Engineer: How does a small helical protein hold a site where greasy side chains sit beside acidic and polar ones? The target is a bacterial DNA-binding transcriptional regulator of the XRE family, with a helix-turn-helix domain. The binder is an 82-residue minibinder.
Target sequence: MDIDIAFASLLRTLREKNGLSQEKLAEKCDLHRTYISLLERGKRQPSLNVLYKLAIGLDISLSNMMSELETKLSDKNENS
Starting binder sequence: MSELEELRELRRELRNAHWYQMIRWFKELDKLEKKLKKNPGNKKKAEEIRKEREEIFEEAEEFEEEYNRKMEELEEKIEALS

Predicted complex (target, then binder):
């Protein structure tokens, strides 16, 4: 699984768990709704500052957010 | 492998490298947060941690600018061959 797609999936899951629309999450993070949409479609890669804002807006610790992403990356391993 | 396929693979590798660097910095930020919690009320430690955090974000900004330049050039090559 592509890391961009893995993060997009994670972001959508976390946003929906918090009961937030893309617009509401964008407002909480001081980001544009269109940018959230691009992230959730795997069409944009977040900078460190954006990742930090997202973690705060989604009420998730830095370690938990990255741990979940790393787990998705490890599960991407395929047989050779 | 065609030149287009090679460029697309390079794009994927560049994107992955960017992600691994973001993960590494996020882990460093997490370590700094834990240090702050271990030393409540220590003004010297808090200021030291603030400086380290600022340096991480400054380095990340420079990295992002270089990454965007590399990616823009790569995307132009891919577009020309598509």
């Amino acid at each position: 699984m592509d890391i961009d797609i893995a993060f997009a999936s994670l972001l959508r899951t976390l946003r929906e768990k918090n009961g937030l629309s893309q617009e509401k999450l964008a407002e909480k993070c001081d980001l544009h709704r269109t940018y959230i949409s691009l992230l959730e479609r795997g069409k944009r890669q977040p900078s460190l500052n954006v990742l930090y804002k997202l973690a705060i807006g989604l009420d998730i610790s830095l370690s938990n957010m990255m741990s979940e992403l790393e787990t998705k990356l490890s599960d991407k391993n395929e047989n050779s | 492998m065609s030149e287009l396929e090679e460029l697309r693979e390079l794009r994927r590798e560049l994107r992955n490298a960017h992600w691994y660097q973001m993960i590494r910095w996020f882990k460093e930020l997490d370590k700094l947060e834990k240090k702050l919690k271990k030393n409540p009320g220590n003004k010297k430690k808090a200021e030291e941690i603030r400086k380290e955090r600022e340096e991480i974000f400054e380095e990340a900004e420079e990295f992002e600018e270089e990454y965007n330049r590399k990616m823009e050039e790569l995307e132009e090559k891919i577009e020309a061959l598509s």

Analyst: The target offers two greasy areas, one around Ile3 and Phe7, the other around Leu48, Leu51, Tyr52, Leu62 and Met66. Between and beside them lie Asp4, Gln45, Ser47 and Ser63, which want polar or charged partners. A binder must fill the first kind of surface without stranding the second. The starting binder does this mostly with helix 1, while helix 2 adds contacts around target Leu48. The structures here are models, and each change in binding is a prediction, not a laboratory measurement.

Engineer: Start with Met22His + Phe57Val. Binder Met22, on helix 1, touches target Ser47, Leu48 and Leu51; binder Phe57, on helix 2, lies against target Leu48, Asn49 and Tyr52. How does the pair fare?

Analyst: This candidate is far inferior to the template by the score. His22 keeps Ser47 and Leu48 and gains a hydrogen bond to the Leu48 backbone, but loses Leu51. Val57 retains only a marginal contact with Asn49, and binder Arg53 loses its hydrogen bond to target Tyr52. A likely reason is lost greasy surface, though the pair cannot say which substitution costs more. The template stays as it was.

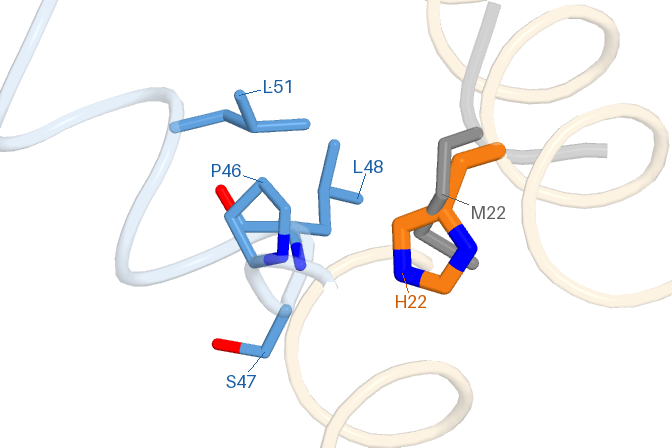
Met22His on the binder, near target Pro46, Ser47, Leu48 and Leu51; the old side chain is gray, the new one orange and the target's residues blue. Here and below, any dashes link polar atoms that lie close in one sampled model; the text counts only contacts that most of the models share.

Engineer: Next, His18Phe + Trp19Ala, neighbors on helix 1. His18 has only a slight contact with target Gln45 and Pro46. Trp19 reaches target Ile3, Phe7, Pro46 and Leu69, and hydrogen-bonds to Asp4.

Analyst: The pair is expected to reduce affinity, so the template is kept. Phe18 now rests on Gln45, but Ala19 touches only Ile3. New hydrogen bonds from binder Asp30 and Glu64 to the target backbone do not rescue it. Alanine is probably too small to replace the indole, although the two substitutions are not separated here.

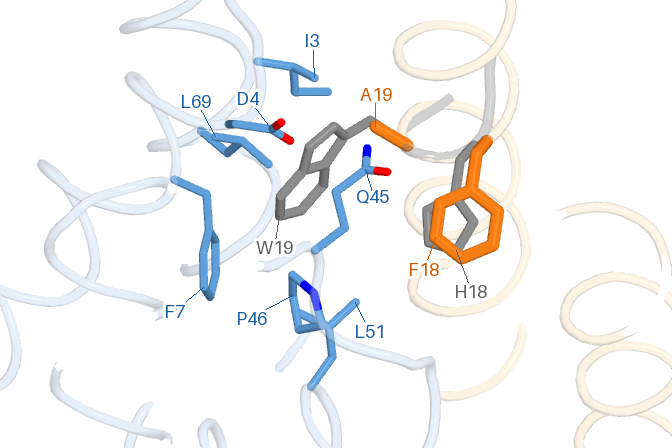
Trp19Ala and His18Phe on the binder, with target Ile3, Asp4, Phe7, Gln45, Pro46, Leu51 and Leu69.

Engineer: Ile23Thr is a single substitution on helix 1. Ile23 sits against target Met66 and Glu70. What does threonine do?

Analyst: It is inferior by the score and is not carried forward. Thr23 still meets Met66 but no longer Glu70. Threonine is more polar than isoleucine, which plausibly suits the greasy Met66 less well.

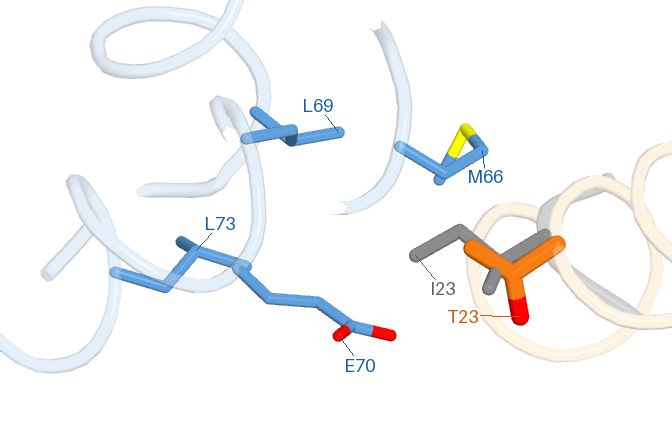
Ile23Thr on the binder, with target Met66, Leu69, Glu70 and Leu73.

Engineer: Now Phe57Asn + Glu64His, both on helix 2. Phe57 covers target Leu48, Asn49 and Tyr52, while Glu64 lies against target Ser47.

Analyst: A large drop in affinity is predicted, and the template does not change. Asn57 has only a faint contact with Leu48, whereas His64 still meets Ser47. The binder's Arg53 again loses its bond to Tyr52, and its Arg15 and Met22 each lose a contact, while His18 gains a hydrogen bond to Gln45. Small, polar asparagine is a poor stand-in for an aromatic ring on leucine, but the blame cannot be fully assigned within a pair.

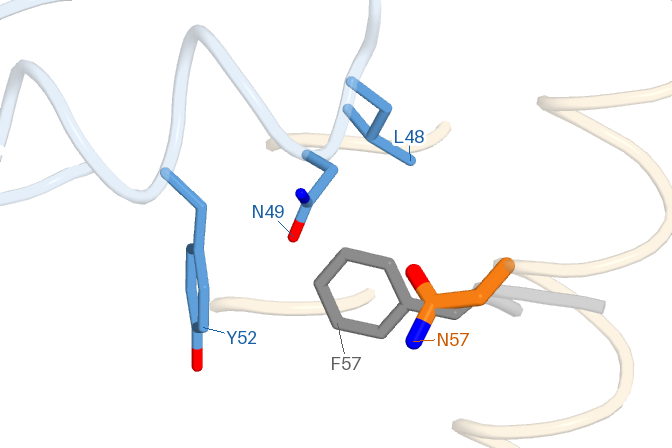
Phe57Asn on the binder, beside target Leu48, Asn49 and Tyr52.

Engineer: Trp19Val tests the tryptophan position alone. The template's Trp19 spans target Ile3, Phe7, Pro46 and Leu69 and bonds to Asp4.

Analyst: By the score, this candidate is far inferior, so Trp19 remains. Val19 holds on to Ile3 alone. Valine is greasy but much smaller, and it cannot hydrogen-bond through its side chain; both losses may contribute. A new bond from binder His18 to target Gln45 does not make up for them.

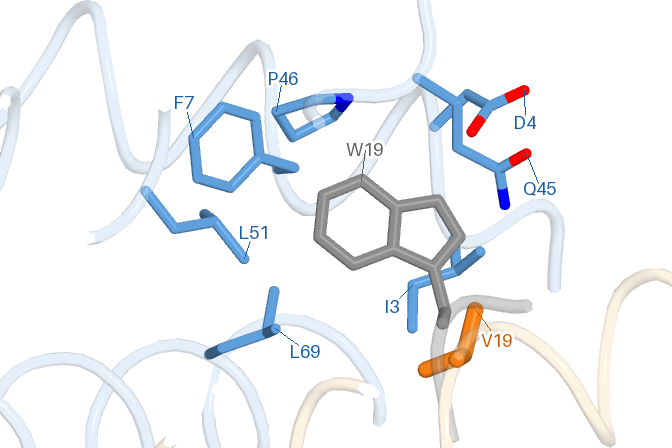
Trp19Val on the binder, with target Ile3, Asp4, Phe7, Gln45, Pro46, Leu51 and Leu69.

Engineer: Take Arg15Phe, one turn earlier on helix 1. Arg15 forms a salt bridge with target Asp4 and also touches Gln45. Can an aromatic ring serve there?

Analyst: It is expected to reduce affinity, and the template keeps Arg15. Phe15 touches both Asp4 and Gln45, and its backbone hydrogen-bonds to Gln45, but the salt bridge is gone. Binder Trp19 also loses its bond to Asp4. The bulky ring may disturb that neighbor, though the contacts do not settle the matter.

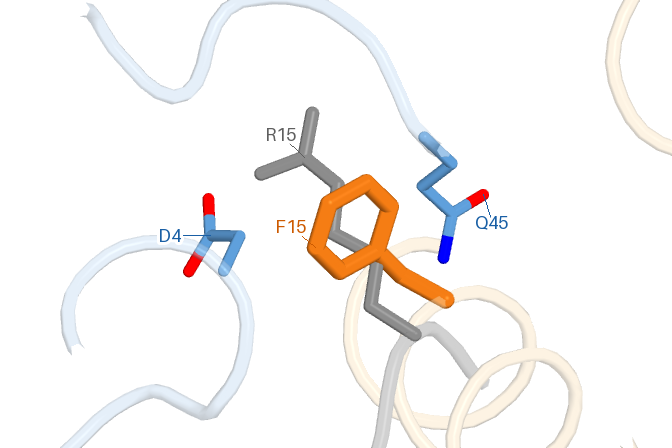
Arg15Phe on the binder, near target Asp4 and Gln45.

Engineer: Glu64Ser shortens a helix 2 side chain that lies against target Ser47. Is the length needed?

Analyst: The shorter residue is inferior by the score, and Glu64 stays. Ser64 has no lasting contact with the target, and binder Met22 also loses Ser47. Serine is probably too short to reach. Elsewhere, binder Arg15 gains a salt bridge with Asp2 and His18 a hydrogen bond to Gln45, without reversing the result.

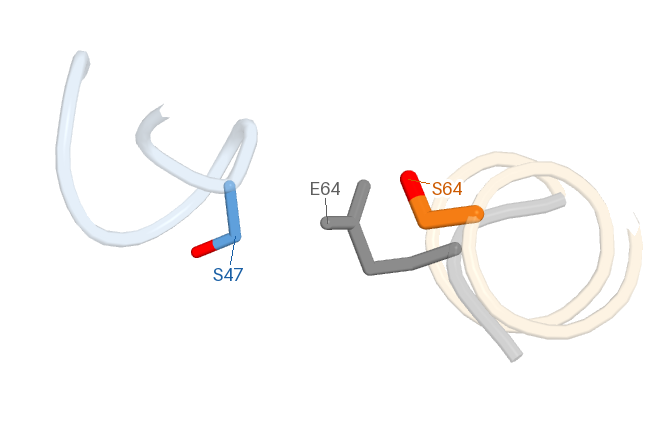
Glu64Ser on the binder, beside target Ser47.

Engineer: Phe57Leu keeps a greasy side chain on helix 2 but removes the ring. Phe57 starts with target Leu48, Asn49 and Tyr52.

Analyst: Affinity is expected to fall, so the template again stands. Leu57 keeps Leu48 but loses Asn49 and Tyr52. The likely shortfall is the breadth of the aromatic ring, since leucine is greasy too.

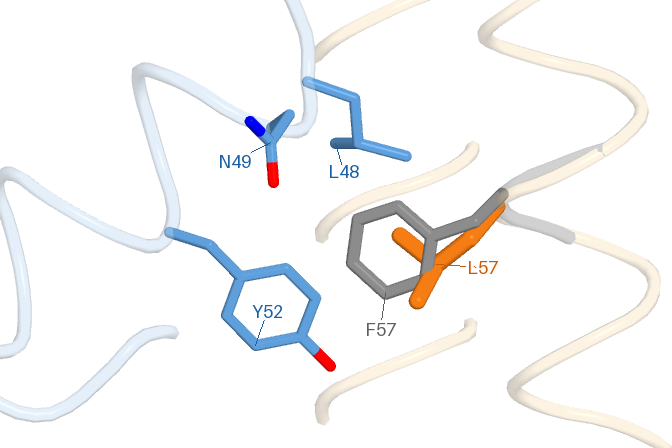
Phe57Leu on the binder, with target Leu48, Asn49 and Tyr52.

Engineer: Arg15Ile + Met22Ile puts isoleucine at two helix 1 positions. Arg15 has its salt bridge with target Asp4 and contact with Gln45; Met22 touches target Ser47, Leu48 and Leu51.

Analyst: The pair is superior by the score and becomes the new template, with both substitutions carried forward. Ile15 keeps Gln45 but gives up the salt bridge; Ile22 keeps Ser47 and Leu48 but not Leu51. Binder Lys27 now touches Met66, and Asp30 hydrogen-bonds to the Ser63 backbone, while Trp19 loses Leu69. The direct contacts shrink, so they do not explain the gain, nor can it be divided between the two.

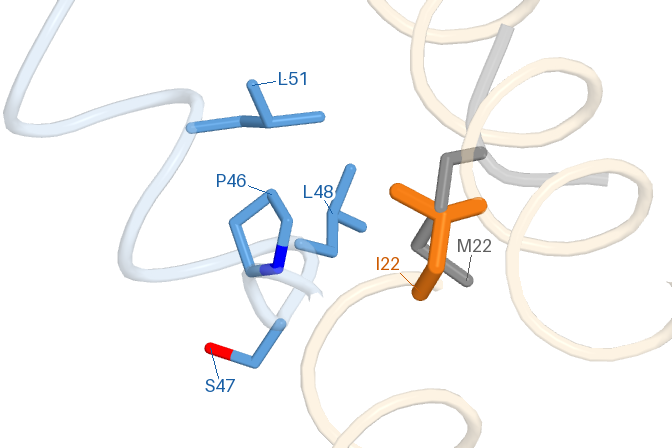
Met22Ile on the binder, near target Pro46, Ser47, Leu48 and Leu51.

Engineer: From that template, Ile15His + Lys27Tyr. Ile15 touches target Gln45; Lys27, also on helix 1, contacts Met66 and forms a salt bridge with Glu70.

Analyst: This candidate is inferior by the score, and the Ile15, Ile22 template is retained. His15 gains contact with Asp4 and hydrogen bonds to Asp4 and, through its own backbone, Gln45. Tyr27 keeps Met66 but loses the salt bridge. Removing lysine's positive charge beside Glu70 may hurt, but the pair does not isolate that effect.

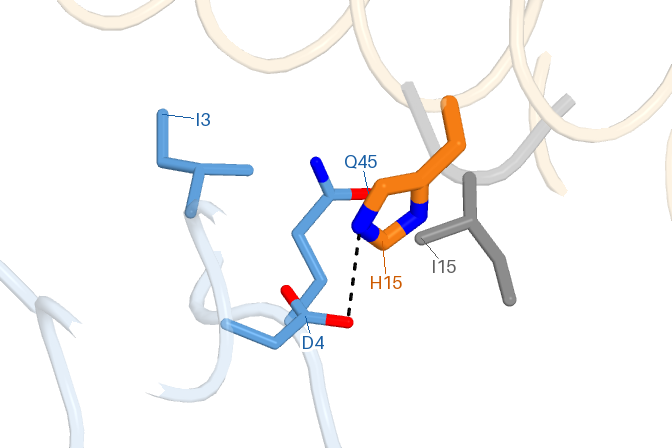
Ile15His on the binder, with target Ile3, Asp4 and Gln45.

Engineer: Glu79Lys reverses a charge near the end of helix 2, where Glu79 has no steady contact with the target. Does it matter?

Analyst: The predicted affinity is essentially unchanged, and the template is left alone. Lys79 has no steady contact either, which fits a position away from the interface.

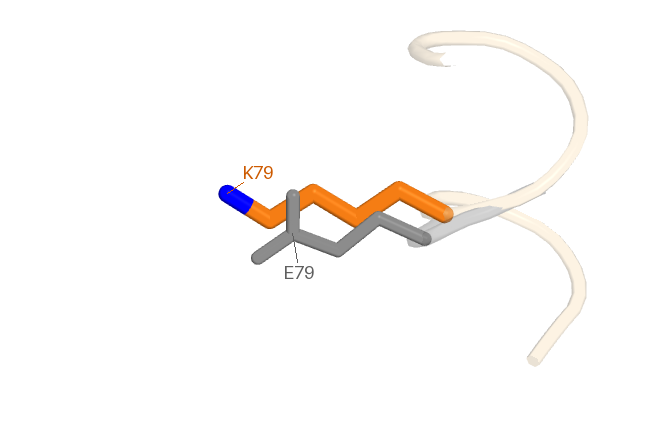
Glu79Lys on the binder, with no target residue close enough to be drawn.

Engineer: Ile23Val trims one carbon from a helix 1 side chain that now touches target Met66 and Leu69.

Analyst: Even this small cut is expected to reduce affinity; Ile23 stays. Val23 keeps Met66 but loses Leu69, plausibly because it is shorter. Binder Trp19 also loses its bond to Asp4, and Tyr20 its contact with Ile3.

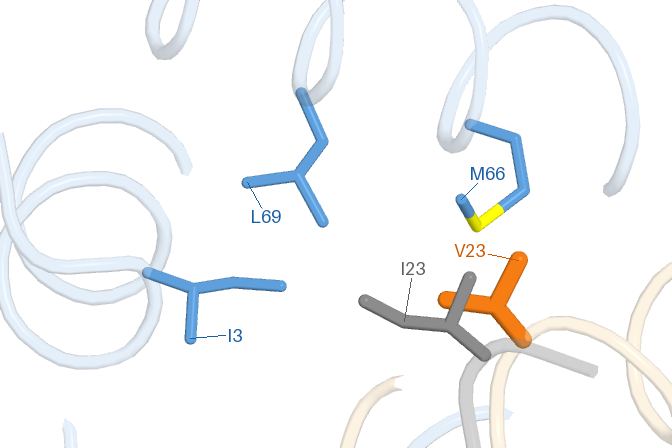
Ile23Val on the binder, beside target Ile3, Met66 and Leu69.

Engineer: On helix 2, consider Arg53Leu + Ala60Val. Arg53 hydrogen-bonds to target Tyr52, and Ala60 sits against target Leu48.

Analyst: The score places this pair far below the template, which does not change. Leu53 loses the bond and has no steady contact; Val60 still meets Leu48. On helix 1, Ile15 loses Gln45 and Ile22 loses both Ser47 and Leu48. Valine's extra bulk may push the helices off their best fit, but Arg53Leu could equally be responsible.

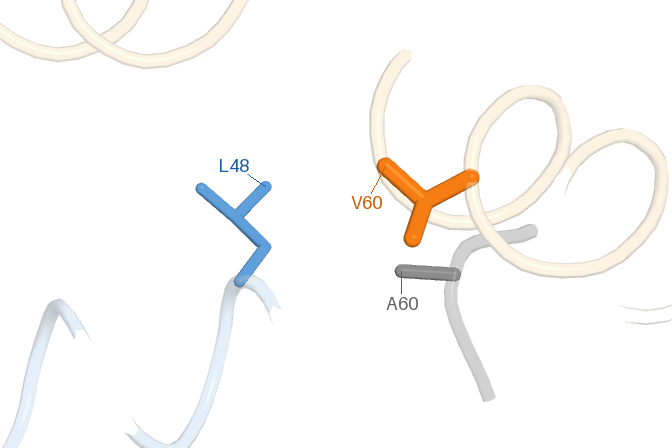
Ala60Val on the binder, against target Leu48.

Engineer: Ile15Gln + Glu64Asn places an amide on each helix. Ile15 rests on target Gln45, and Glu64 on target Ser47.

Analyst: Affinity is predicted to drop sharply, so neither substitution is kept. Gln15 makes only weak contacts with Asp2, Ile3, Asp4 and Gln45, while Asn64 still touches Ser47. Binder Ile22 loses Ser47, though Trp19 gains Leu51 and Leu69. Both changes remove something, grease at 15 and charge at 64, and their costs are not separated.

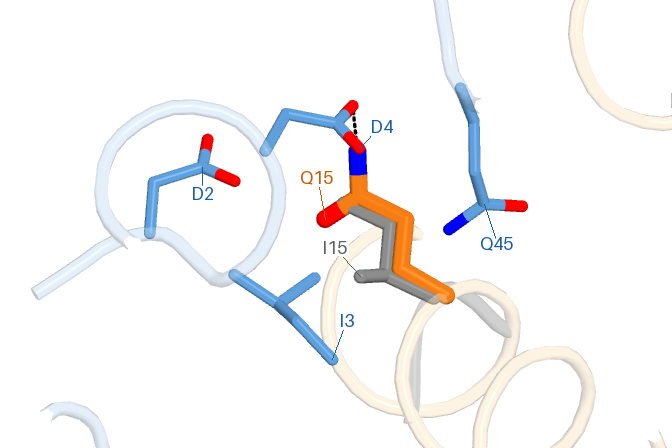
Ile15Gln on the binder, with the old binder laid onto the new pose and target Asp2, Ile3, Asp4 and Gln45 drawn.

Engineer: Ile56Lys swaps a greasy helix 2 residue for a charged one. Ile56 only grazes target Leu48.

Analyst: The two are level by the score, and the template keeps Ile56. Lys56 has the same slight contact with Leu48, and binder Glu33 gains a hydrogen bond to Tyr52. A residue at the margin probably has little to lose.

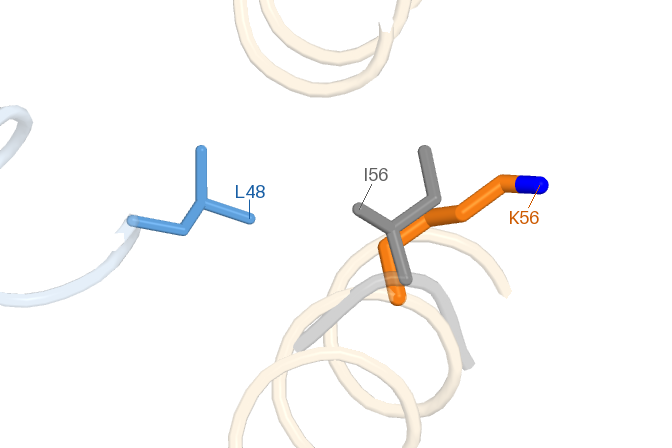
Ile56Lys on the binder, near target Leu48.

Engineer: Asp30Glu lengthens an acid on helix 1 by one carbon. Asp30 touches target Leu62 and Ser63 and hydrogen-bonds to both the side chain and backbone of Ser63.

Analyst: The longer acid is superior by the score and joins Ile15 and Ile22 in the new template. Glu30 keeps one hydrogen bond to Ser63 and loses the other local contacts. Elsewhere, binder Arg12 gains Asp2, Ile15 gains Asp4, and Trp19 trades its bond to Asp4 for one to Gln45. The local contacts do not explain the gain; it may come from those shifts along helix 1.

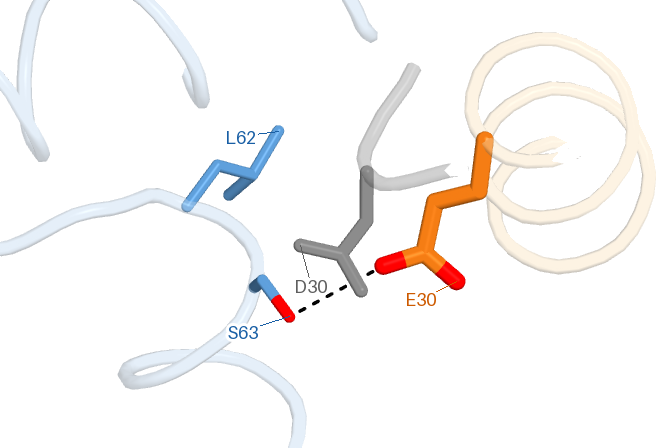
Asp30Glu on the binder, with target Leu62 and Ser63.

Engineer: His18Tyr + Gly41Lys combines a helix 1 residue touching target Gln45 with a loop residue that has no steady contact.

Analyst: No real change in affinity is expected, and the template stands. Tyr18 keeps Gln45 and adds a hydrogen bond to the Pro46 backbone; Lys41 remains without steady contact. Other contacts come and go along helix 1, which may cancel out.

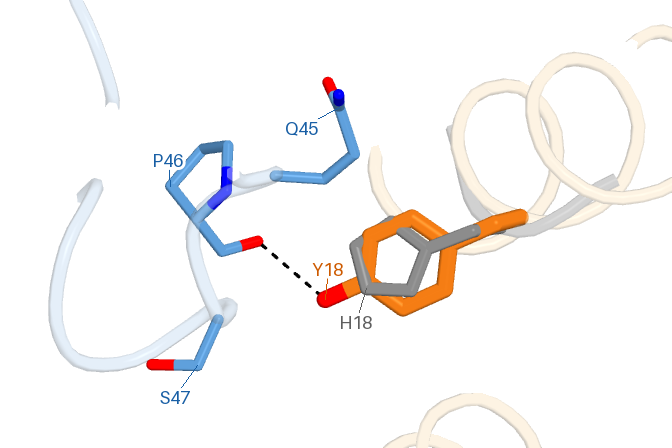
His18Tyr on the binder, near target Gln45, Pro46 and Ser47.

Engineer: Arg12Gln removes a positive charge near the start of helix 1. Arg12 touches target Asp2 and forms salt bridges with Asp2 and Asp4.

Analyst: The score barely distinguishes it from the template, which keeps Arg12. Gln12 still touches Asp2 and hydrogen-bonds to Asp4, so polar contact may largely stand in for charge here.

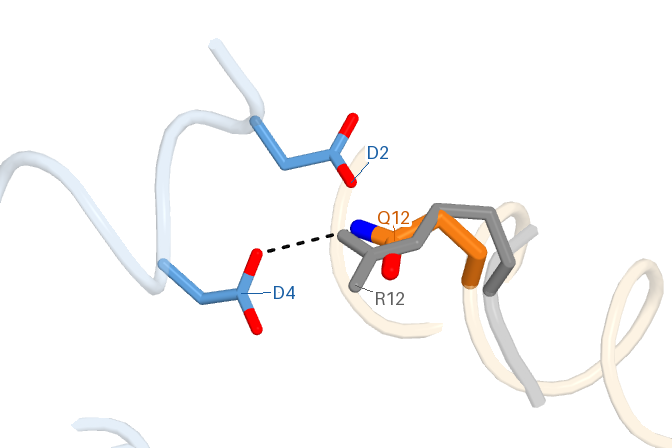
Arg12Gln on the binder, with target Asp2 and Asp4.

Engineer: Which design is best overall, and what does it carry?

Analyst: The best is the template with Arg15Ile + Met22Ile + Asp30Glu, predicted to bind far better than the starting design.
Final binder sequence: MSELEELRELRRELINAHWYQIIRWFKELEKLEKKLKKNPGNKKKAEEIRKEREEIFEEAEEFEEEYNRKMEELEEKIEALS

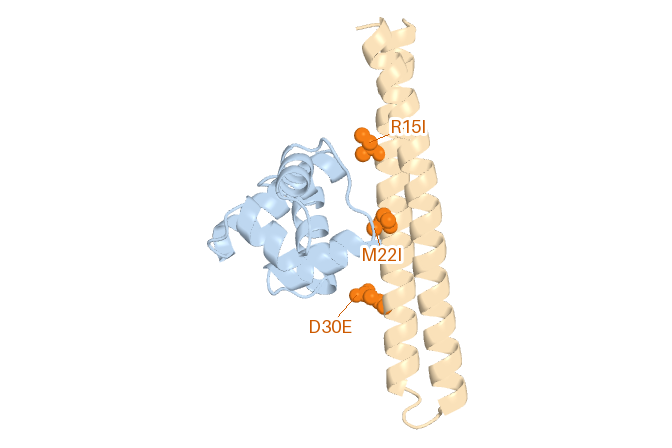
The whole final complex, with the target pale blue, the binder pale orange and the side chains that differ from the start as orange spheres.

Engineer: What does this target want from a binder?

Analyst: The predictions favor a broad aromatic at two positions. Trp19 spans the target's Ile3, Phe7 and Leu69 region, and valine alone there is costly. Phe57 covers Leu48 and Tyr52, and even leucine falls short. Position 23 favors the full size and greasiness of isoleucine, since both valine and threonine lose.

Isoleucine at 15 and 22 is favored as a pair, with no verdict on either alone. At 15, phenylalanine alone is worse, and histidine and glutamine appear only in losing pairs. At 30, the predictions favor glutamate over aspartate beside Ser63. At 64 they favor glutamate near Ser47: serine alone loses, while histidine and asparagine are judged only in pairs.

Keeping Arg53 and Ala60 is prudent, though only their joint replacement is tested. Positions 12, 56 and 79 tolerate the changes tried, as does the pair at 18 and 41. Above all, avoid shrinking the side chains that cover the greasy surface, and do not judge a substitution by its contact list alone: two of the improvements here give up local contacts.